The starting design is a 65-residue minibinder modelled against an AbiEi antitoxin C-terminal domain-containing protein from Pseudomonadota.

Target sequence: MRRVGAGAYVPVQLDLLEARQVVQDPWILVPTLFSPCYIGGRTAAEHWDLTEQIFRDVLVYTARAIPSRTVERQGAIFTLRHIKEELIFGTKTVWRGHTRVAVSDVHRTIIDMLADPTVGGGIQHVSECFANYLQRKDADPRALIEYALKNGNGAIFKRLGFLAERHEKGRYIAREAARHLTKGHAKLDPSLSCPRLVTRWRLRVPESWAQEKHD

Starting binder sequence: SRRRTIRRFRRLYRRFKELMAEAKSAAQRQRILARFKRRILKRFKDPEDQRRMIAAIRRVYAGYQ

This is the structural model for those sequences.
């Protein structure tokens, strides 16, 4: 409609209205584009003040089939991860203007990033988010264990326990994580070289992480 | 504390400049500006600090107009 000449009234005004609406807040597009869904990972970490980093994209878990892992709409970039609808739990509703947007709660946000560090911006950033989580008044170690069990990804408890034992406030979490280790070995971050084995967590880590316990 | 506030804003300001330089359209730049304004209002409580911080990022934004 926009390229029409005389007599065709699909004018620049319609495009300006769309541009103006999009300029406000990409979160308002999420329910329409991707429901059933929630905003998670590093985007939710930013929302919960677990990080001061600000990421370019909006990370969305969706039950819809995703033909592409990245979707751009009106200049906003959405990074998508597929999730079964029955695994959509531990979310909060956040209002953006008149739009209700589902976001992973602070506990789910941690668990999702431990399940896949790439949605958290890499394990170094996930570790920082976890440290900040432990300082929150609403930190809930039992919720973390419960959510990890419901997720079912065997790497979660290995990563969770390894990170938690480094903190005084993580002692209960580390103890509980140790009770749930699955067979085999996981990498602390699958995107990194992880040559060092931490046997007690069945976890391979980068060289720099092998001695981080006292940092 | 005042030092912590300055450090936090300096980090935010650097990231804002990075995203502005990487943006590929006026619409993207305007979204980044709106997002960072919202972030400043959420994270910094002093209204005068908020005004100064928003003015600083608007100055960067104006350089791309």
């Amino acid at each position: 409609m926009r390229r029409v000449g005389a007599g065709a009234y699909v004018p620049v005004q319609l495009d300006l209205l769309e541009a103006r609406q999009v300029v406000q807040d990409p979160w308002i597009l999420v329910p329409t584009l991707f429901s059933p869904c929630y905003i998670g990972g590093r985007t939710a970490a930013e929302h919960w003040d677990l990080t001061e980093q600000i990421f370019r994209d909006v990370l969305v878990y969706t039950a819809r089939a995703i033909p592409s892992r990245t979707v751009e709409r009106q200049g906003a970039i959405f990074t998508l991860r597929h999730i079964k609808e029955e695994l959509i739990f531990g979310t909060k509703t956040v209002w953006r203007g008149h739009t209700r947007v589902a976001v992973s709660d602070v506990h789910r946000t941690i668990i999702d990033m431990l399940a896949d560090p790439t949605v958290g911006g890499g394990i170094q950033h996930v570790s920082e988010c976890f440290a900040n989580y432990l300082q929150r008044k609403d930190a809930d170690p039992r919720a973390l264990i419960e959510y990890a069990l419901k997720n079912g990804n065997g790497a979660i408890f290995k990563r969770l326990g390894f990170l938690a034992e480094r903190h005084e406030k993580g002692r209960y979490i580390a103890r509980e994580a140790a009770r749930h280790l699955t067979k085999g070995h996981a990498k602390l971050d699958p995107s990194l070289s992880c040559p060092r084995l931490v046997t007690r967590w069945r976890l391979r880590v980068p060289e720099s992480w092998a001695q981080e316990k006292h940092d | 504390s005042r030092r912590r506030t300055i450090r936090r804003f300096r980090r935010l300001y650097r990231r804002f400049k990075e995203l502005m330089a990487e943006a590929k359209s006026a619409a993207q730049r305007q979204r980044i500006l709106a997002r960072f304004k919202r972030r400043i209002l959420k994270r910094f409580k002093d209204p005068e600090d908020q005004r100064r911080m928003i003015a600083a990022i608007r100055r960067v934004y104006a350089g791309y107009q």

Two binder helices lie against a surface made largely of loops. From helix 1, R8 and R11 form salt bridges with target E52, R15 hydrogen-bonds to the backbone of target I54, and E22 pairs with target R56. On helix 2, Q28 and R31 rest against target G75, while R35, R39, K42 and R43 face the acidic stretch from target E46 to E52. However plausible they look, all structures and binding effects described here are computed, not measured.

## Candidate 1: F36→V/R39→A

The F36→V/R39→A variant will presumably bind far more strongly than the start, and it becomes the working design. Binder F36 had packed against target I54, and R39 had bonded to target E46 and T51; their smaller replacements make almost no contact. Binder L12 and L19 now reach I54 instead, and R15 gains a hydrogen bond to target Q53. Removing bulk may let helix 1 settle against this loop, though neither edit can be credited alone.

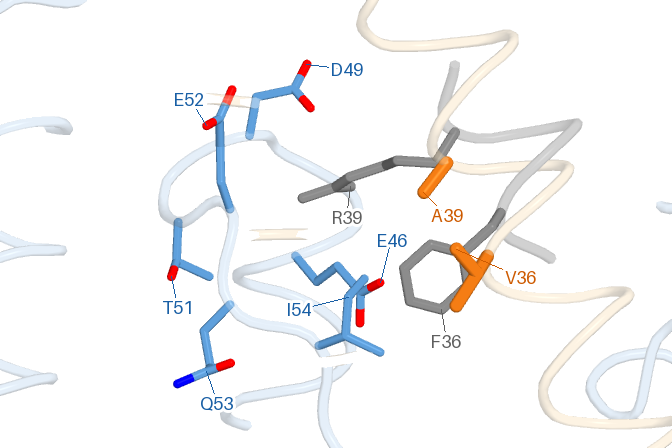
F36→V/R39→A near target E46, T51 and I54, with old side chains gray, new ones orange and target residues blue. Each close-up shows one of several predicted models, with close polar atoms joined by dashes; the discussion ignores those that don't recur across predictions.

## Candidate 2: R35→K

With R35→K, the predicted interaction is reinforced, and the edit is carried forward. Lysine keeps the salt bridge to target E46 and the packing against I54, and adds a hydrogen bond to the target F55 backbone that arginine lacks in candidate 1. Its compact charged tip may fit this site better.

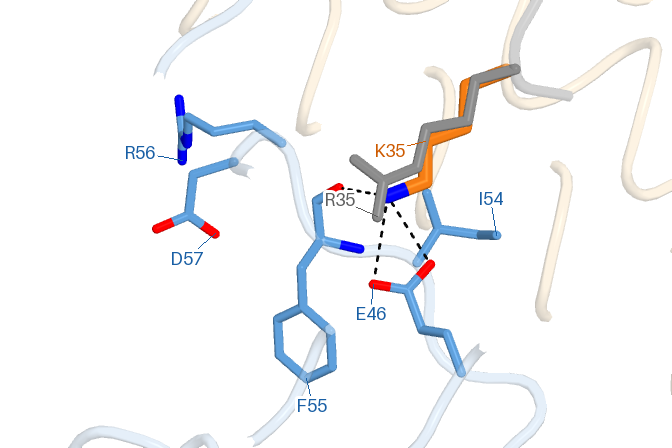
R35→K beside target E46, I54 and F55.

## Candidate 3: K35→E/K42→R

K35→E/K42→R yields a binder expected to grip less firmly than the working design. Glutamate loses the lysine's contacts and places a negative charge beside target E46. Binder R42 pairs with both target E46 and D49, so the charge reversal at position 35 is the likelier cause.

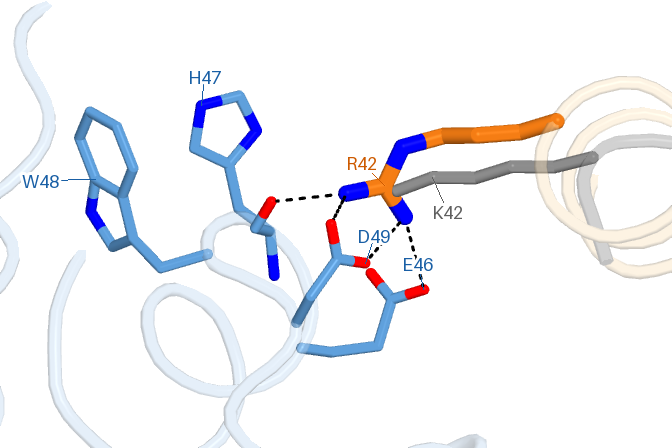
K42→R beside target E46, H47 and D49.

## Candidate 4: K35→I

Between K35→I and the working design, the predicted advantage goes to the working design. Isoleucine packs against target I54 and R56 but cannot supply the salt bridge to E46 or the hydrogen bond to F55. Nonpolar contact alone appears insufficient here.

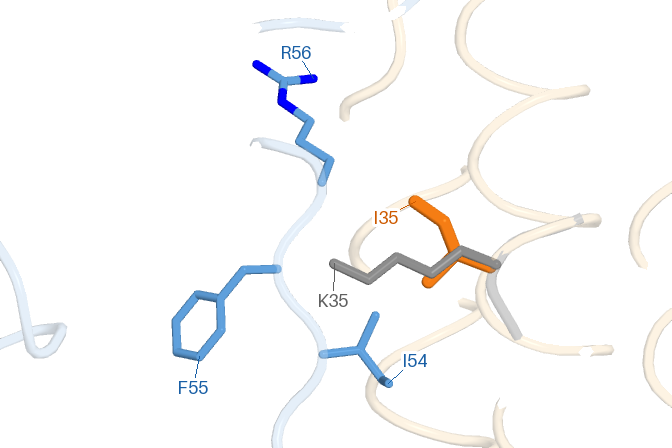
K35→I near target I54, F55 and R56, with the old binder laid onto the new pose.

## Candidate 5: E22→Y/R43→Y

Where E22→Y/R43→Y is made, computed affinity falls steeply. In the working design, E22 only grazes target R56, while R43 lies against target E52 and bonds to its backbone. The variant cannot be placed reliably on the target, so contacts cannot apportion the loss between the tyrosines.

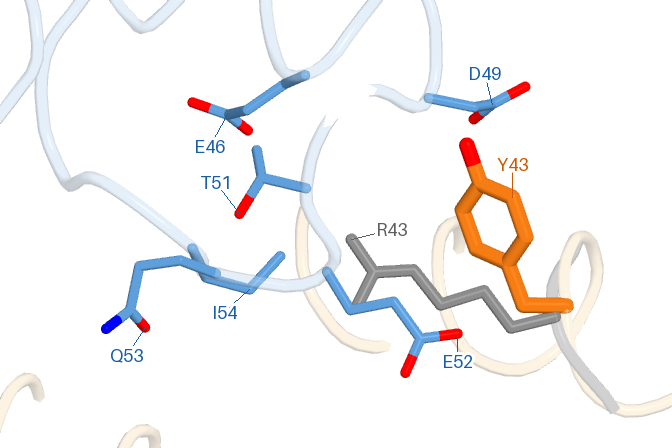
R43→Y near target D49, T51 and E52, with the variant laid onto the earlier design's pose.

## Candidate 6: R31→Y

For R31→Y, the predicted consequence for complex formation is a loss. Arginine bonds to the backbone of target V23 and Q24 and lies across V23, P26, G75 and A76. Tyrosine retains only the P26 contact, suggesting that its rigid ring fits this patch poorly.

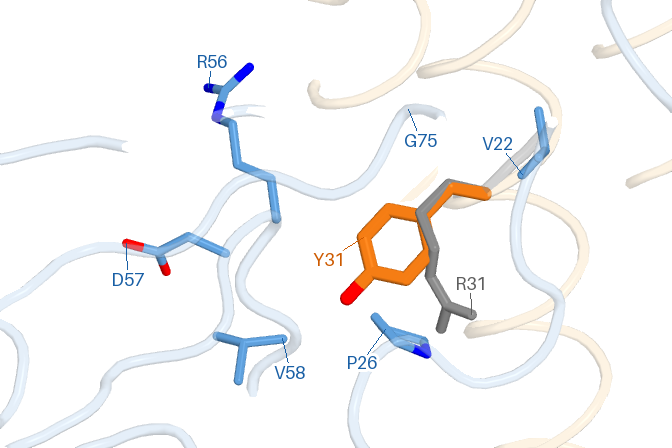
R31→Y near target V22, P26 and G75, with the old binder laid onto the new pose.

## Candidate 7: R15→Y

The R15→Y variant is expected to bind more weakly than the working design. Tyrosine rests along target E52, Q53 and I54 but gives up arginine's hydrogen bonds to Q53 and the I54 backbone. Broader packing apparently does not repay those directional bonds.

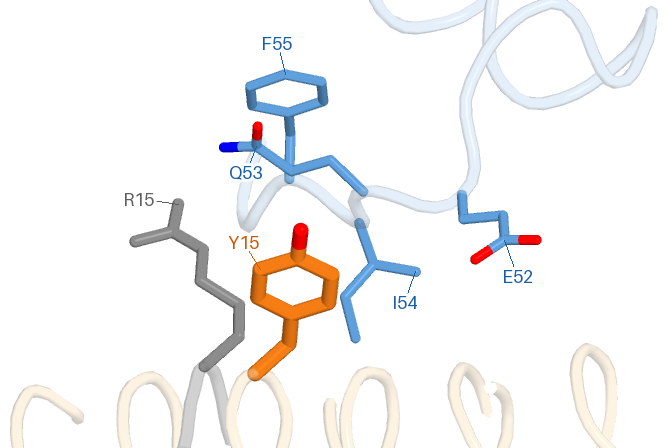
R15→Y beside target E52, Q53 and I54.

## Candidate 8: Q28→A

Due to Q28→A, the modelled interaction is undermined. Glutamine hydrogen-bonds to target E72, on a strand, and packs against both it and G75. Alanine has no amide and scarcely reaches G75, which probably loosens this end of helix 2.

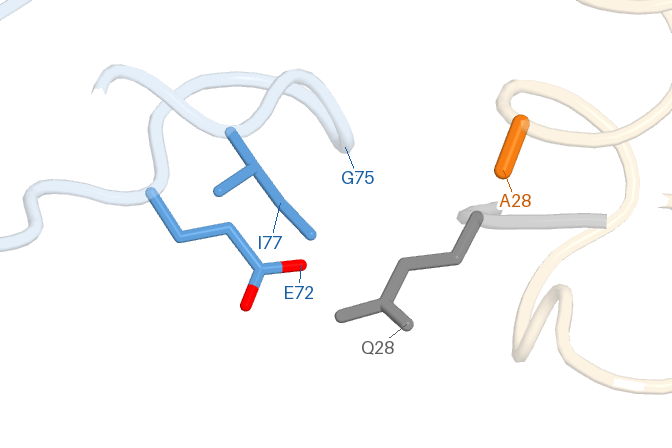
Q28→A beside target E72, G75 and I77.

## Candidate 9: R15→L

R15→L gives a binder predicted to hold the target far less firmly. Leucine still touches target Q53 but makes neither of arginine's hydrogen bonds. It also covers less of the loop than tyrosine does, which may explain the larger penalty.

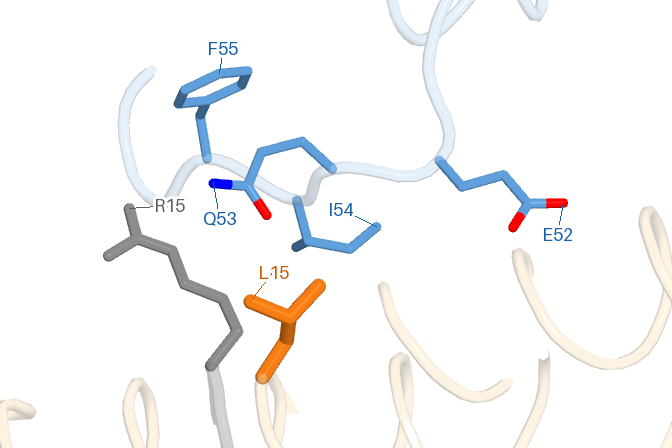
R15→L beside target E52, Q53 and I54.

## Candidate 10: R15→K/K42→R

Setting R15→K/K42→R against the working design, predicted binding favors the latter. Binder K15 keeps the positive charge and touches target Q53 and I54, yet hydrogen-bonds to neither. Binder R42 retains the salt bridge to target D49, so suspicion falls on position 15.

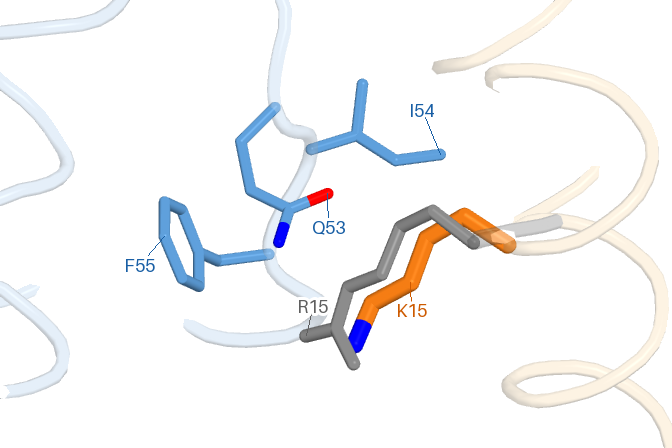
R15→K beside target Q53, I54 and F55.

## Candidate 11: K42→R

Where K42→R is made alone, predicted affinity is roughly preserved, and the working design keeps its lysine. Either residue pairs with target D49, and arginine's added bond to the target H47 backbone brings no evident benefit. This implicates R15→K in the previous loss: position 15 seems to need arginine's reach and multiple hydrogen-bond donors, beyond simple charge.

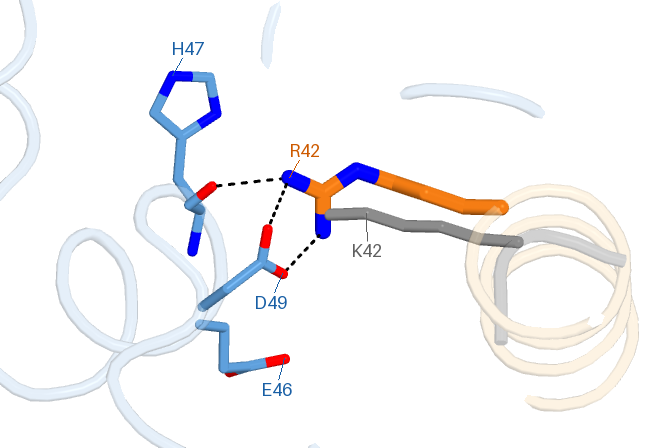
K42→R beside target E46, H47 and D49.

## Candidate 12: E22→I/Q28→T

The computed effect of E22→I/Q28→T on complex formation is a large loss. Binder position 22 only brushes target R56 before and after, whereas the shorter T28 loses the hydrogen bond to target E72 and most of its packing. The clearer change is at position 28, though a cost from I22 cannot be excluded.

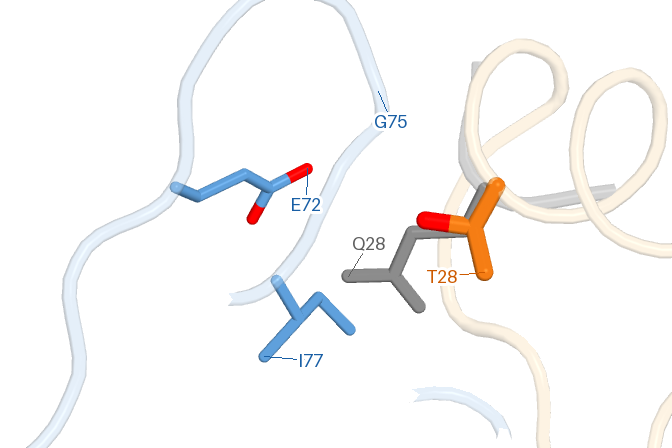
Q28→T beside target E72, G75 and I77.

## Candidate 13: Q28→Y

The Q28→Y variant is predicted to bind much more weakly than the working design. Tyrosine leaves target E72 and G75 to lie against R56 and bond to its backbone. Binder R31 also trades its bond to target Q24 for bonds to Q74 and G75, suggesting that the ring disturbs the local fit.

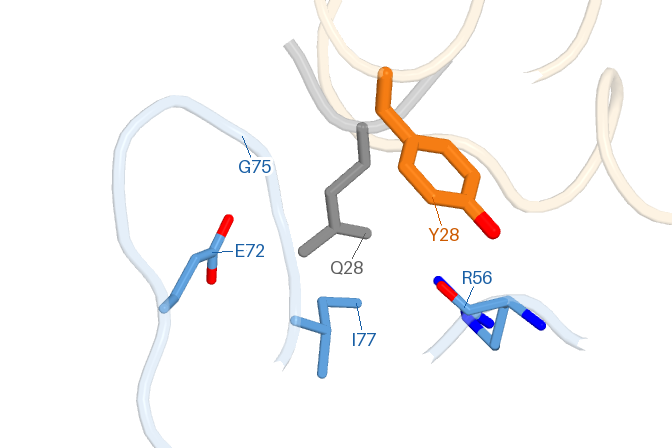
Q28→Y among target R56, E72 and G75.

## Candidate 14: R8→T

With R8→T, the computed interaction is weakened. Short, neutral threonine loses the salt bridge to target E52 and finds no lasting contact. Binder R11 pairs with E52 instead, but apparently does not fully compensate.

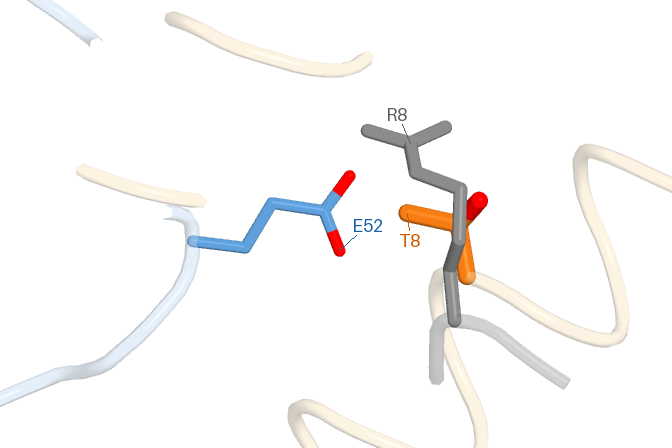
R8→T near target E52.

## Candidate 15: R31→Q

R31→Q yields a binder expected to grip about as firmly as the working design, and is not adopted. Glutamine keeps the backbone bond to target V23 and the packing across V23, P26, G75 and A76. Positive charge therefore seems dispensable at this position.

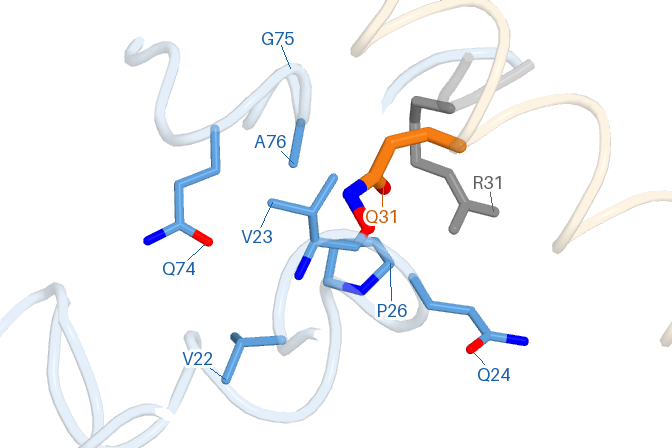
R31→Q among target V23, P26, G75 and A76.

## Candidate 16: K35→W

Between K35→W and the working design, the predicted advantage lies heavily with the working design. Tryptophan replaces the lysine that links target E46, I54 and F55, and no dependable binding geometry emerges. Lost charge and excess bulk are plausible causes, but there are no contacts to confirm either.

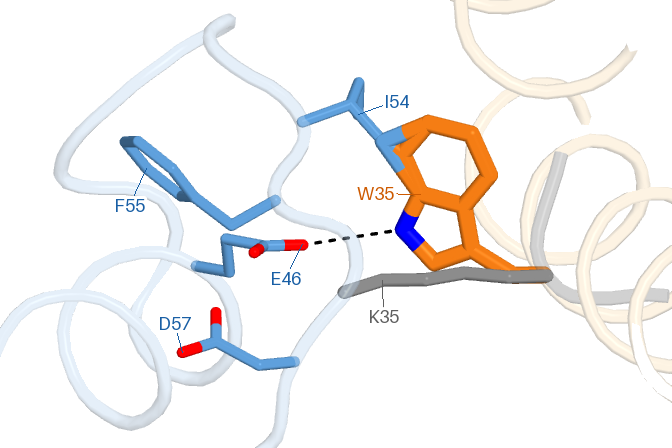
K35→W near target E46, I54 and F55.

## Candidate 17: R8→H/Q28→W

Where R8→H/Q28→W is made, predicted affinity drops sharply. The edits replace the binder's partners for target E52 and E72, and the resulting complex is too uncertain to interpret. Both positions are sensitive to single edits, so either could contribute.

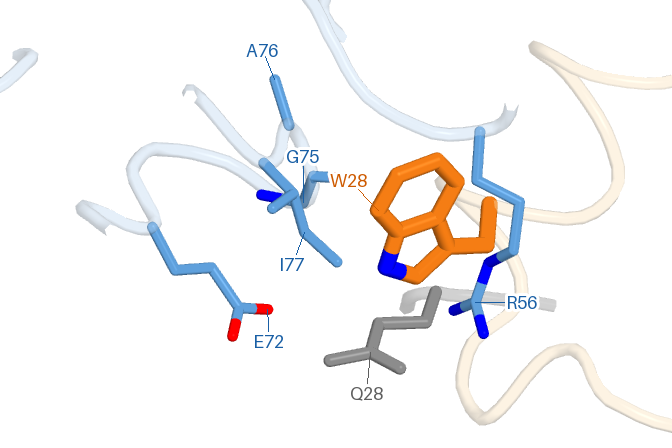
Q28→W near target R56, E72 and G75.

## Candidate 18: R31→V

For R31→V, the predicted consequence for complex formation is a gain, and the edit is kept. Valine gives up the backbone bonds to target V23 and Q24 but still packs against P26, G75 and A76. Binder Q30 now meets target V22, and binder R38 bonds to the target Q24 backbone and touches D25. A compact nonpolar residue may let these neighbors approach the loop.

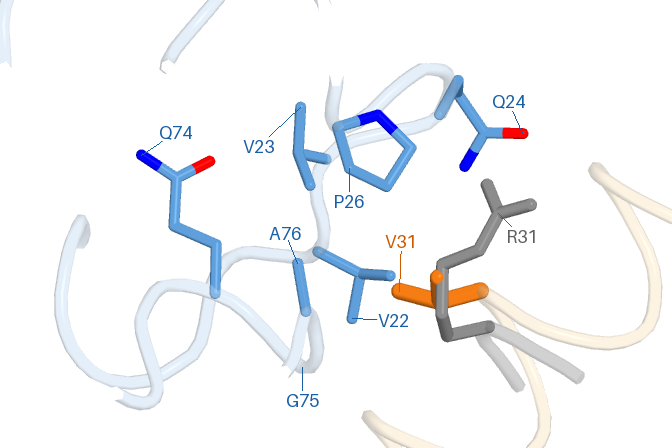
R31→V among target V23, P26, G75 and A76.

## The resulting design and what the target favors

Candidate 18 is the best of the series, carrying R31→V/R35→K/F36→V/R39→A. It is predicted to bind far better than the start, with a confidently modelled interface.

Final binder sequence: SRRRTIRRFRRLYRRFKELMAEAKSAAQRQVILAKVKRAILKRFKDPEDQRRMIAAIRRVYAGYQ

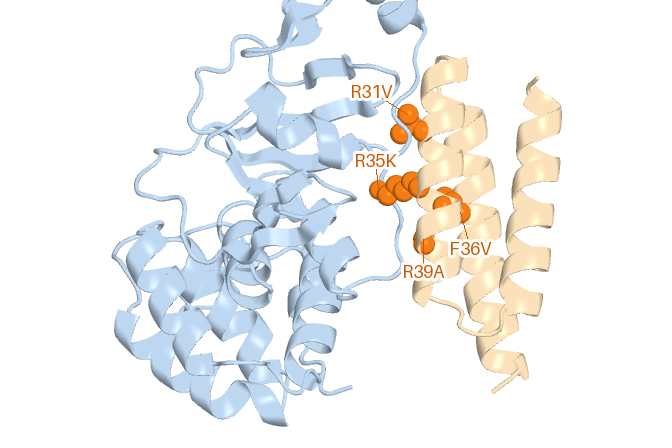
The final complex, with the target pale blue, the binder pale orange and side chains that differ from the start as orange spheres.

The predictions favor a binder that surrounds target I54 with nonpolar contact, here from L12 and L19, and hydrogen-bonds to the loop that carries it. Binder position 15 does best with arginine, which bonds to target Q53 and the I54 backbone. Position 35 does best with lysine, which joins target E46 to the F55 backbone. Small residues at binder positions 36 and 39 are favored as a pair.

Around this core, the models prefer arginine at binder position 8 for target E52, and glutamine at 28 for target E72. Position 31 favors compact valine against target P26, G75 and A76, while position 42 accepts lysine or arginine opposite target D49. The predictions argue against aromatic residues at binder positions 15, 28, 31 and 35, against acidic or nonpolar residues at 35, and against shortening the polar side chains at 8, 15 and 28.